# Side-chain changes at a nanobody interface with a carrier domain-containing protein

The target was a carrier domain-containing protein from Bacillota, and the sequence used may represent a single domain of it. The site was a largely helical, hydrophobic surface that also included a short loop and several glutamates.

Target sequence: MTIREAILQKIRGYQFVSAPVTGKSNLYTDLGFDSLSFVGLLFQIEEEYGITFGIMEMELCLQVDNLIAMTERKVREQDGNHD

Starting nanobody (VHH) sequence: QVQLQESGGGLVMTGGSLRLSCAVSGRTSDIDAVAWFRQAPGKEREFVSGMFWINSITYSADSVKDRFTISRDKTKNTVYLQMNSLKPEDTAVYYCAAGEFNTVRGFIKEEAYDYWGQGTQVTVSS

The predicted pose of the binder on its target:
Amino acid sequence: MTIREAILQKIRGYQFVSAPVTGKSNLYTDLGFDSLSFVGLLFQIEEEYGITFGIMEMELCLQVDNLIAMTERKVREQDGNHD
Amino acid sequence: QVQLQESGGGLVMTGGSLRLSCAVSGRTSDIDAVAWFRQAPGKEREFVSGMFWINSITYSADSVKDRFTISRDKTKNTVYLQMNSLKPEDTAVYYCAAGEFNTVRGFIKEEAYDYWGQGTQVTVSS
Repeated sequence: MTIREAILQKIRGYQFVSAPVTGKSNLYTDLGFDSLSFVGLLFQIEEEYGITFGIMEMELCLQVDNLIAMTERKVREQDGNHD
Repeated sequence: QVQLQESGGGLVMTGGSLRLSCAVSGRTSDIDAVAWFRQAPGKEREFVSGMFWINSITYSADSVKDRFTISRDKTKNTVYLQMNSLKPEDTAVYYCAAGEFNTVRGFIKEEAYDYWGQGTQVTVSS
């Protein structure tokens, strides 16, 4: 399962999410997340991929495409610089 | 370099409300978060509610999320914890803490916080 598919599945798994989830969705304004569920989602992603989100990155991650891209980038970075 | 002073604790009946204040002073430009922790007698200190300093995003422990609200007055460098619908299990010493960590994961971990107030007692009676 791709990182994109996995993150979309995690977001859709929240019981209050009833609108379609797209890459353009904002977690707060479109999908009913609050700070609790948003931080919880970040923790869940960190645990699955062994990555760490920075505090300066949080607001960008409110848009689903940005969250996915940030996760993909961090997973690539933990594989090291040797291609 | 950062000093924290809590106030607003006291005795309150079950169902009552209190507002705790945390005055933050000193070199505040490097703080990443301010949070409230609490410690009941015989228990480990636990995260209650906190705020990321740069973006004002907040997070509260599950046991208090519907009853406690954290807020900030930027003009006074003061963080507040509004505690409503208090229960006897909320009885504890409440600590304000500030940290200079750059990760989201550090937010709920007491060991990530470098600066601590002396604490204020909250007692909720039946």

All structures were computed, and every reported gain or loss in binding reflects a model's assessment of the predicted interface rather than a measurement. Each step was made on the best design up to that point, called the reference, and compared with it. Changes always refer to the binder, and residues are numbered sequentially along each chain, not by an antibody scheme.

## CDR2 and the helical face

Step 1 introduced F52V, and the binder's predicted hold on the target was weaker. In the starting design, F52 of CDR2 lay against target I55 and M58. Valine is hydrophobic but much shorter, and may not have reached across this patch, although the variant could not be placed reliably enough to tell. The starting design remained the reference.

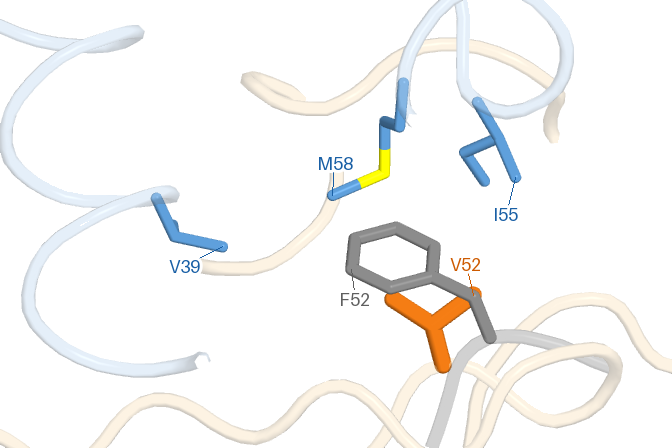
The F52V change beside target V39, I55 and M58, with the old side chain in gray, the new one in orange and target residues in blue. Only one of the repeated predictions is pictured each time, with dashes for its possible hydrogen bonds; a bond that most other predictions lack is treated as absent in the text.

Step 2, the Y59V variant, was dropped, as it was predicted to bind far worse. Binder Y59 had covered target L36, V39 and F43, which lie on successive turns of one helix. No dependable binding arrangement emerged with valine, whose small branched side chain was probably unable to span the same strip.

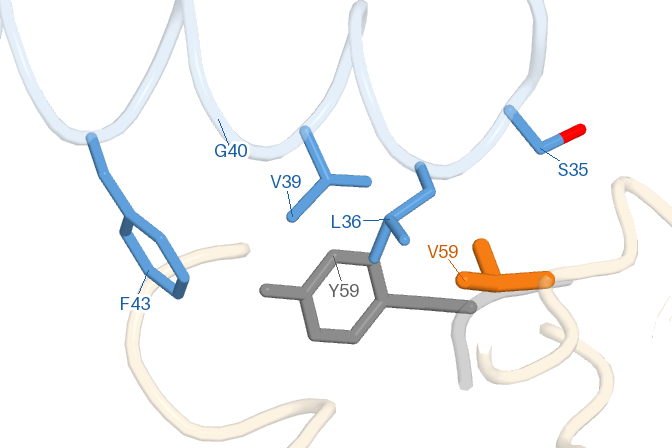
The Y59V change with target S35, L36, V39, G40 and F43.

With I57F, in step 3, the binder was expected to bind more tightly. Isoleucine had contacted target F38 and M58, and phenylalanine kept these while extending to target Y28 and E59. Elsewhere, binder R105 gained a hydrogen bond to the backbone of target E46. The broader ring appeared to fill this partly aromatic region more completely, and the variant became the reference.

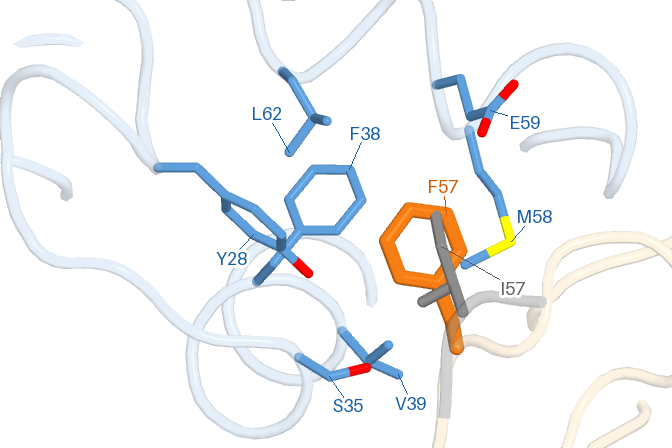
The I57F change among target residues including Y28, F38, M58 and E59.

In step 4, F52N was thought to leave the binder less able to bind the target. In the new reference, F52 touched target V39, I55 and M58, whereas asparagine reached only I55. Binder D32 also lost target I55. Binder V104 gained target V39, and binder R105 gained target F43 and traded its backbone hydrogen bond to E46 for a salt bridge. These gains apparently did not offset placing a small polar amide on a nonpolar patch, and F52 was kept.

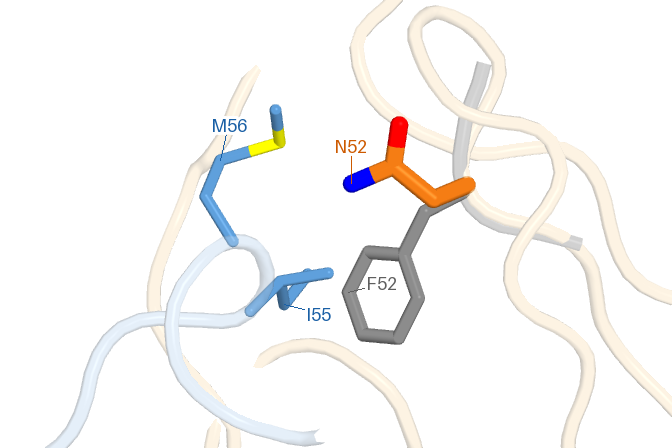
The F52N change with target I55 and M56, the earlier binder superimposed on the new pose.

In the Y59K variant of step 5, the binder's modelled hold was much weaker. The tyrosine's packing on target L36, V39 and F43 gave way to an uncertain placement of the binder. Lysine has length but no flat ring, and its charge would be poorly accommodated by those hydrophobic residues. The change was discarded.

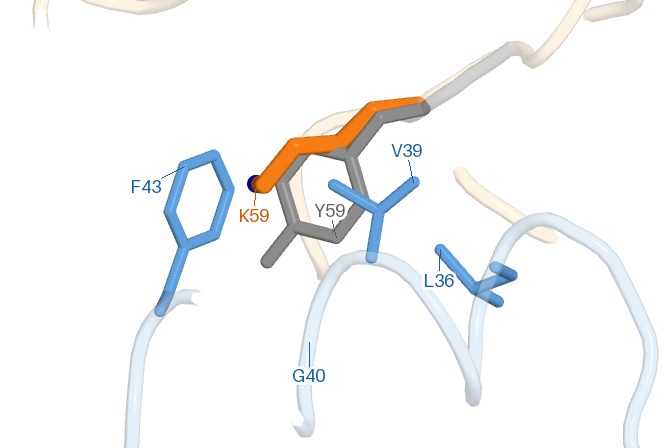
The Y59K variant superimposed on the earlier pose, with target L36, V39, G40 and F43.

Step 6, F52W, was set aside because its predicted binding was worse. Tryptophan preserved the contacts with target I55 and M58 but not V39, and binder R105 lost its hydrogen bond to the backbone of target E46. Aromatic character alone therefore seemed insufficient, and the larger indole may have matched the surface less closely than a phenyl ring.

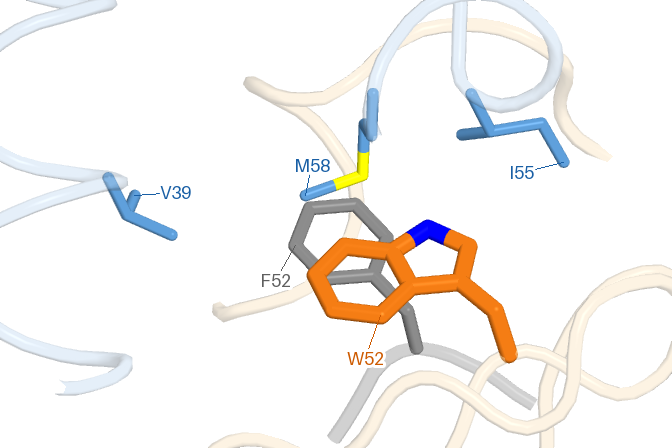
The F52W change with target V39, I55 and M58.

With Y59R, in step 7, the binder was expected to bind far less tightly, and the reference stood. The complex was too uncertain for arginine's contacts to be assigned. Taken with valine and lysine, this suggested that the strip formed by target L36, V39 and F43 favored a broad, uncharged side chain, for which neither hydrophobicity nor reach alone could substitute.

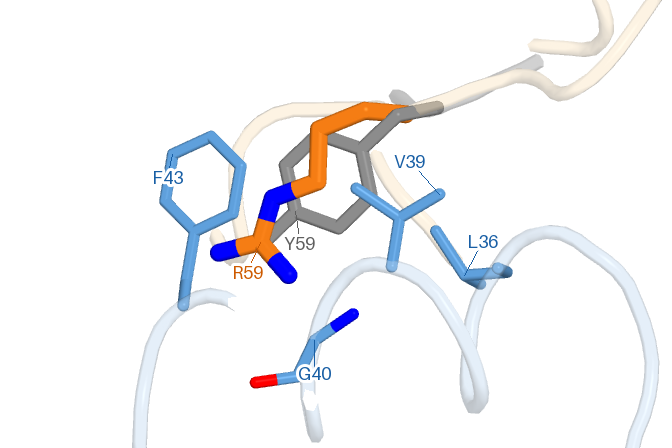
The Y59R change with target L36, V39, G40 and F43.

## CDR3 and the surroundings of target I55

In step 8, F101P was predicted to leave the binder less able to bind, and it was not retained. Proline still touched target I55, as phenylalanine had, but contacts shifted elsewhere. Binder F57 lost target E59 and binder I108 lost target F43, while binder R105 picked up F43 and exchanged its backbone hydrogen bond to target E46 for a salt bridge. Proline's restricted backbone may have altered how CDR3 was seated.

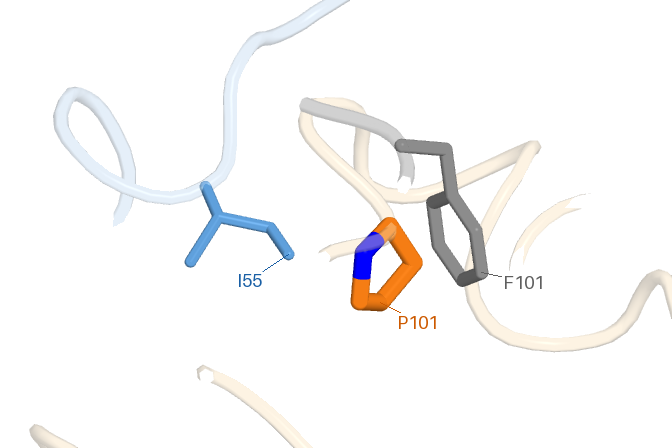
The F101P change beside target I55.

In the R105D variant of step 9, the computed hold on the target was essentially unchanged. Arginine had rested against target E46 and hydrogen-bonded to the backbone of target E46 and I51, whereas aspartate only grazed target F43, E46 and T52. Losing those bonds and putting an acid near a glutamate would ordinarily be costly, so the contacts did not explain the tolerance. The reference kept R105.

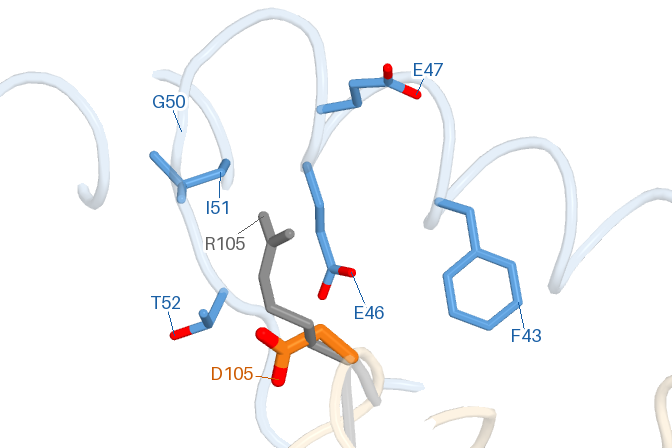
The R105D change with target residues including F43, E46, I51 and T52.

Step 10, N102Y, was rejected, with binding modelled as worse. Both residues formed the same main-chain hydrogen bond with the backbone of target I55, an interaction that needs no particular side chain. No contact difference accounted for the decline, though a bulky ring may have suited this part of the loop poorly.

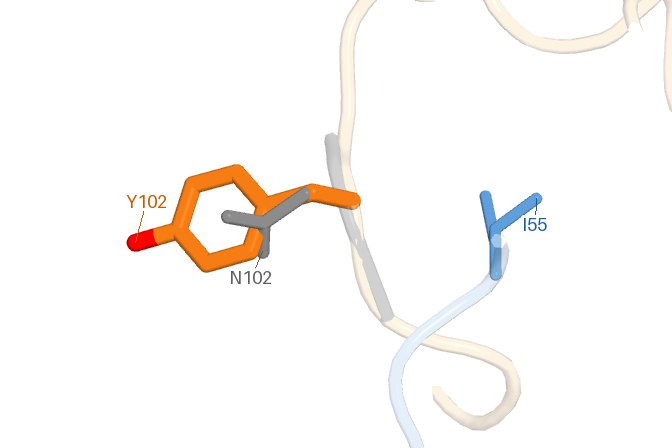
The N102Y change beside target I55.

With F52I, in step 11, the binder was expected to bind less tightly. Isoleucine retained target I55 but gave up V39 and M58. As with asparagine, binder D32 lost target I55, and binder R105 moved from its backbone hydrogen bond to a salt bridge with target E46 and contact with F43. Phenylalanine stayed, having outperformed smaller, polar and larger replacements, which pointed to a preference for its particular shape.

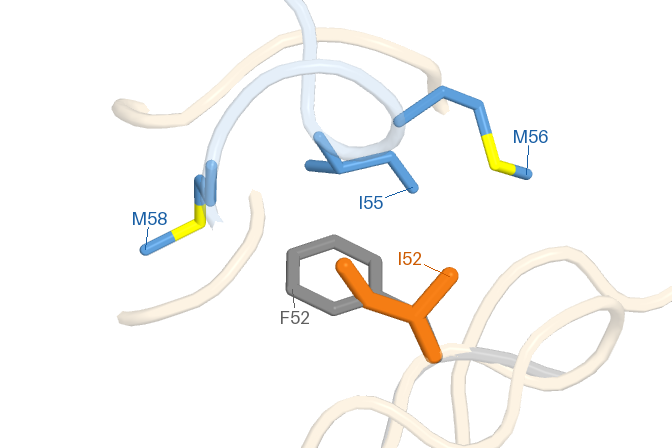
The F52I change with target I55, M56 and M58, the earlier binder superimposed on the new pose.

In step 12, D32N in CDR1 was predicted to leave the binder better able to bind. Aspartate had packed against target I55, while asparagine made only glancing contact. Binder F57 gained target S35, and binder R105 formed a salt bridge with target E46. The benefit could have come from removing a charge beside a hydrophobic residue or from these more distant adjustments. The reference now carried D32N/I57F.

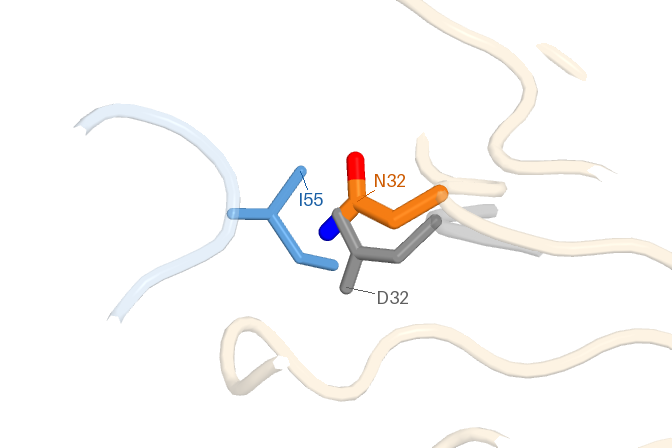
The D32N change beside target I55.

## CDR contacts along the target's helices and loop

In the R105Y variant of step 13, the binder's predicted hold was much weaker. The change removed the arginine that paired with target E46, and no reliable complex was obtained. Because aspartate had been tolerated, albeit in an earlier reference, the rigid bulk of tyrosine was a more plausible cause than the loss of positive charge. Arginine was retained.

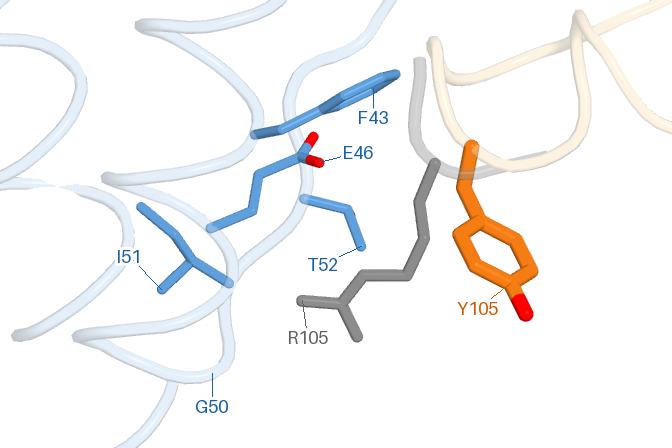
The R105Y change with target F43, E46, G50, I51 and T52.

Step 14, the N32P/N55T/F57I variant, was dropped, as it was computed to bind far worse. Binder P32 packed against target I55, which N32 had only brushed. Binder T55 made no consistent contact, where N55 had lightly touched target I55 and M58. Binder I57 kept target F38 and M58 but surrendered Y28, S35, E59 and L62, and binder I54 lost target I55. The smaller footprint at position 57 agreed with step 3, but the size of the loss could not be assigned to any one change.

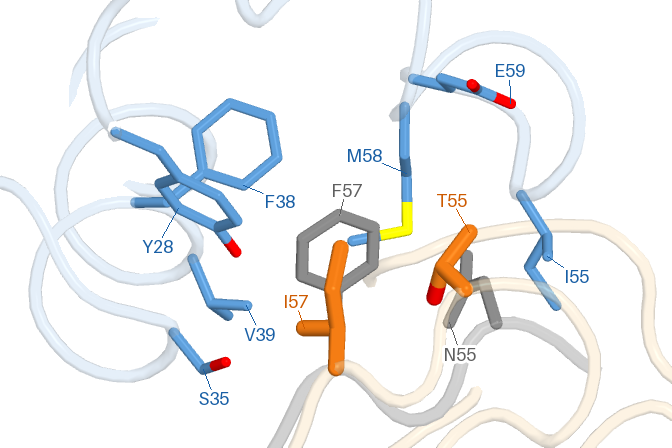
The F57I and N55T changes with target residues including Y28, F38, I55, M58 and E59.

With R105P, in step 15, the binder was expected to bind far less tightly, and the change was not kept. Proline could not reproduce the salt bridge to target E46, and the binder's position was left unresolved. It also constrains the main chain, which may have disturbed the neighboring binder residue V104 and its backbone pairing with the target.

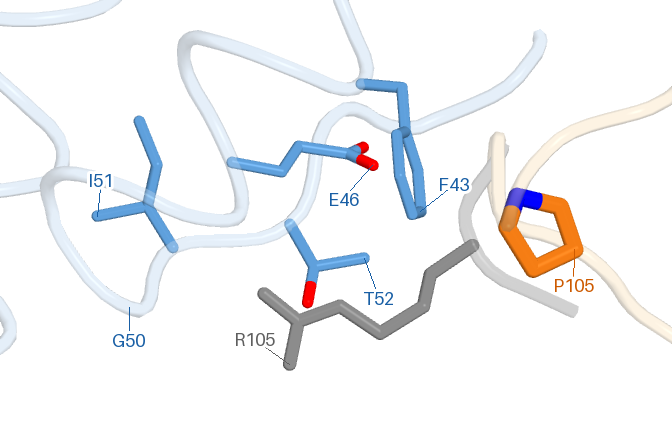
The R105P change with target F43, E46, G50, I51 and T52.

In step 16, V104Y was thought to leave the binder much less able to bind. Valine had nestled among target F43, F53 and M58 while its main chain hydrogen-bonded to that of F53. The tyrosine variant gave no trustworthy arrangement. A large ring probably could not occupy this space while keeping the backbones close enough to pair, and V104 remained.

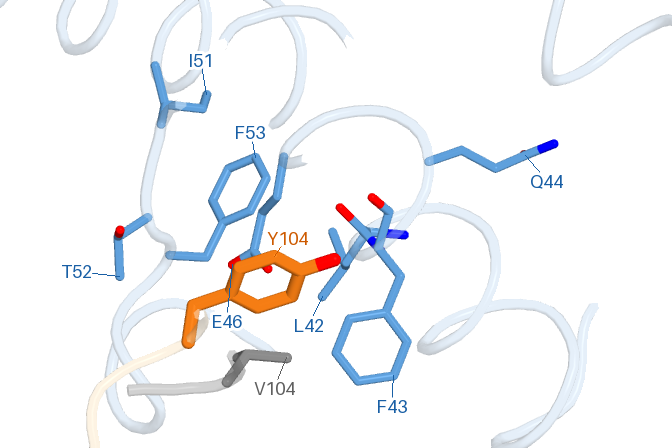
The V104Y variant superimposed on the earlier pose, with target residues including L42, F43, E46 and F53.

In the T58Y variant of step 17, the modelled hold on the target was much stronger. In CDR2, threonine had only skimmed target S35, L36 and V39. Tyrosine packed against S35 and L36 and made a backbone hydrogen bond to S35. Binder V104 gained target E46, while binder F57 lost target S35, framework residue K65 lost target L36, and binder R105 lost its salt bridge to E46. Closer engagement at the start of this helix appeared to outweigh those losses, and D32N/I57F/T58Y became the reference.

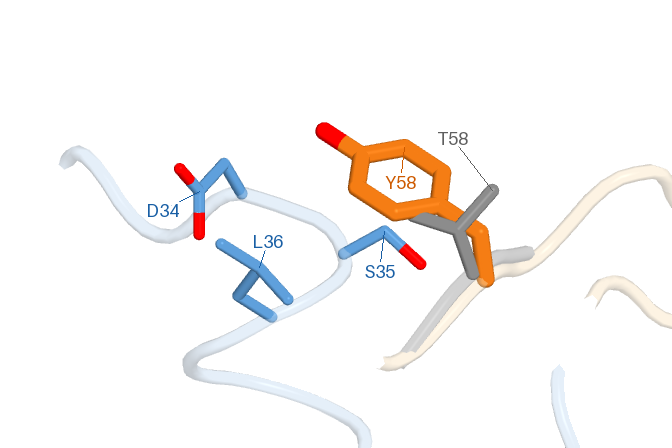
The T58Y change with target D34, S35 and L36.

Step 18, the N32D/N102G/F107L variant, was kept, as it was predicted to bind better. The restored binder D32 again packed against target I55, G102 preserved the main-chain hydrogen bond to I55, and binder position 107 had no persistent target contact before or after. Binder R105 regained the salt bridge with target E46, lay against target F43, and shifted its backbone hydrogen bond from E46 to F43. Binder V104 lost target E46. Glycine or leucine may have let CDR3 settle differently, but neither was tested alone, and the result did not show that reversing D32N was itself helpful.

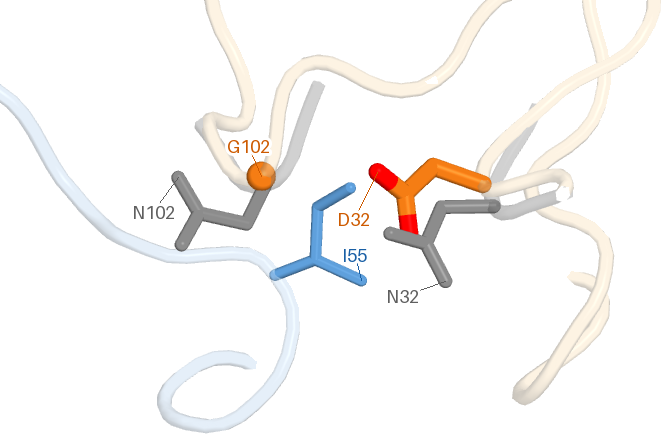
The N102G and N32D changes beside target I55.

## The assembled interface

The best design came from step 18 and differed from the start by I57F/T58Y/N102G/F107L. It was predicted to bind far better than the starting nanobody, and its interface was modelled with confidence.

Final sequence: QVQLQESGGGLVMTGGSLRLSCAVSGRTSDIDAVAWFRQAPGKEREFVSGMFWINSFYYSADSVKDRFTISRDKTKNTVYLQMNSLKPEDTAVYYCAAGEFGTVRGLIKEEAYDYWGQGTQVTVSS

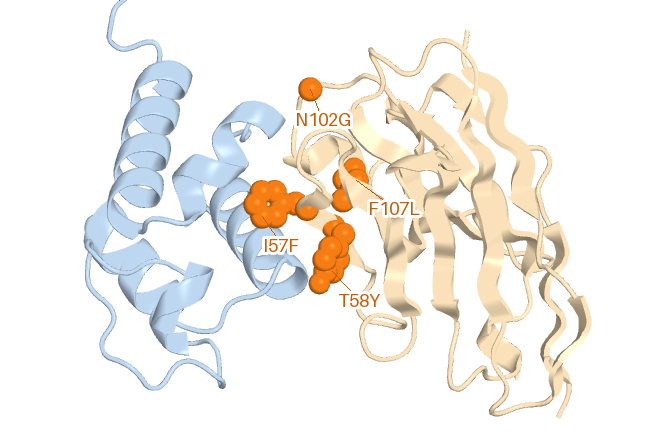
The whole final complex, with the target in pale blue, the binder in pale orange and the side chains that differ from the start as orange spheres.

Overall, the predictions favored an aromatic CDR2 spread over the target's hydrophobic helices. Phenylalanine was preferred at binder position 52, against target I55 and M58, and at position 57, where it reached target Y28, F38, M58, E59 and L62. Tyrosine was preferred at binder position 58, beside target S35, and at position 59, along target L36, V39, G40 and F43.

In CDR3, they favored a close backbone fit, with binder positions 102 and 104 hydrogen-bonded to the main chain of target I55 and F53. This went with F101 against target I55, a small residue at 102 and a compact valine at 104. Binder R105 finished in salt bridges with target E46 and E47, although the tolerance for aspartate suggested that its charge was not essential. The choice between aspartate and asparagine at binder position 32 remained open.

The predictions argued against aliphatic, polar or oversized replacements for binder F52, small or charged residues at 59, tyrosine at 102, 104 or 105, and proline at 101 or 105. New rings were favored where CDR2 had more surface within reach, and disfavored where CDR3 already ran close to the target's backbone.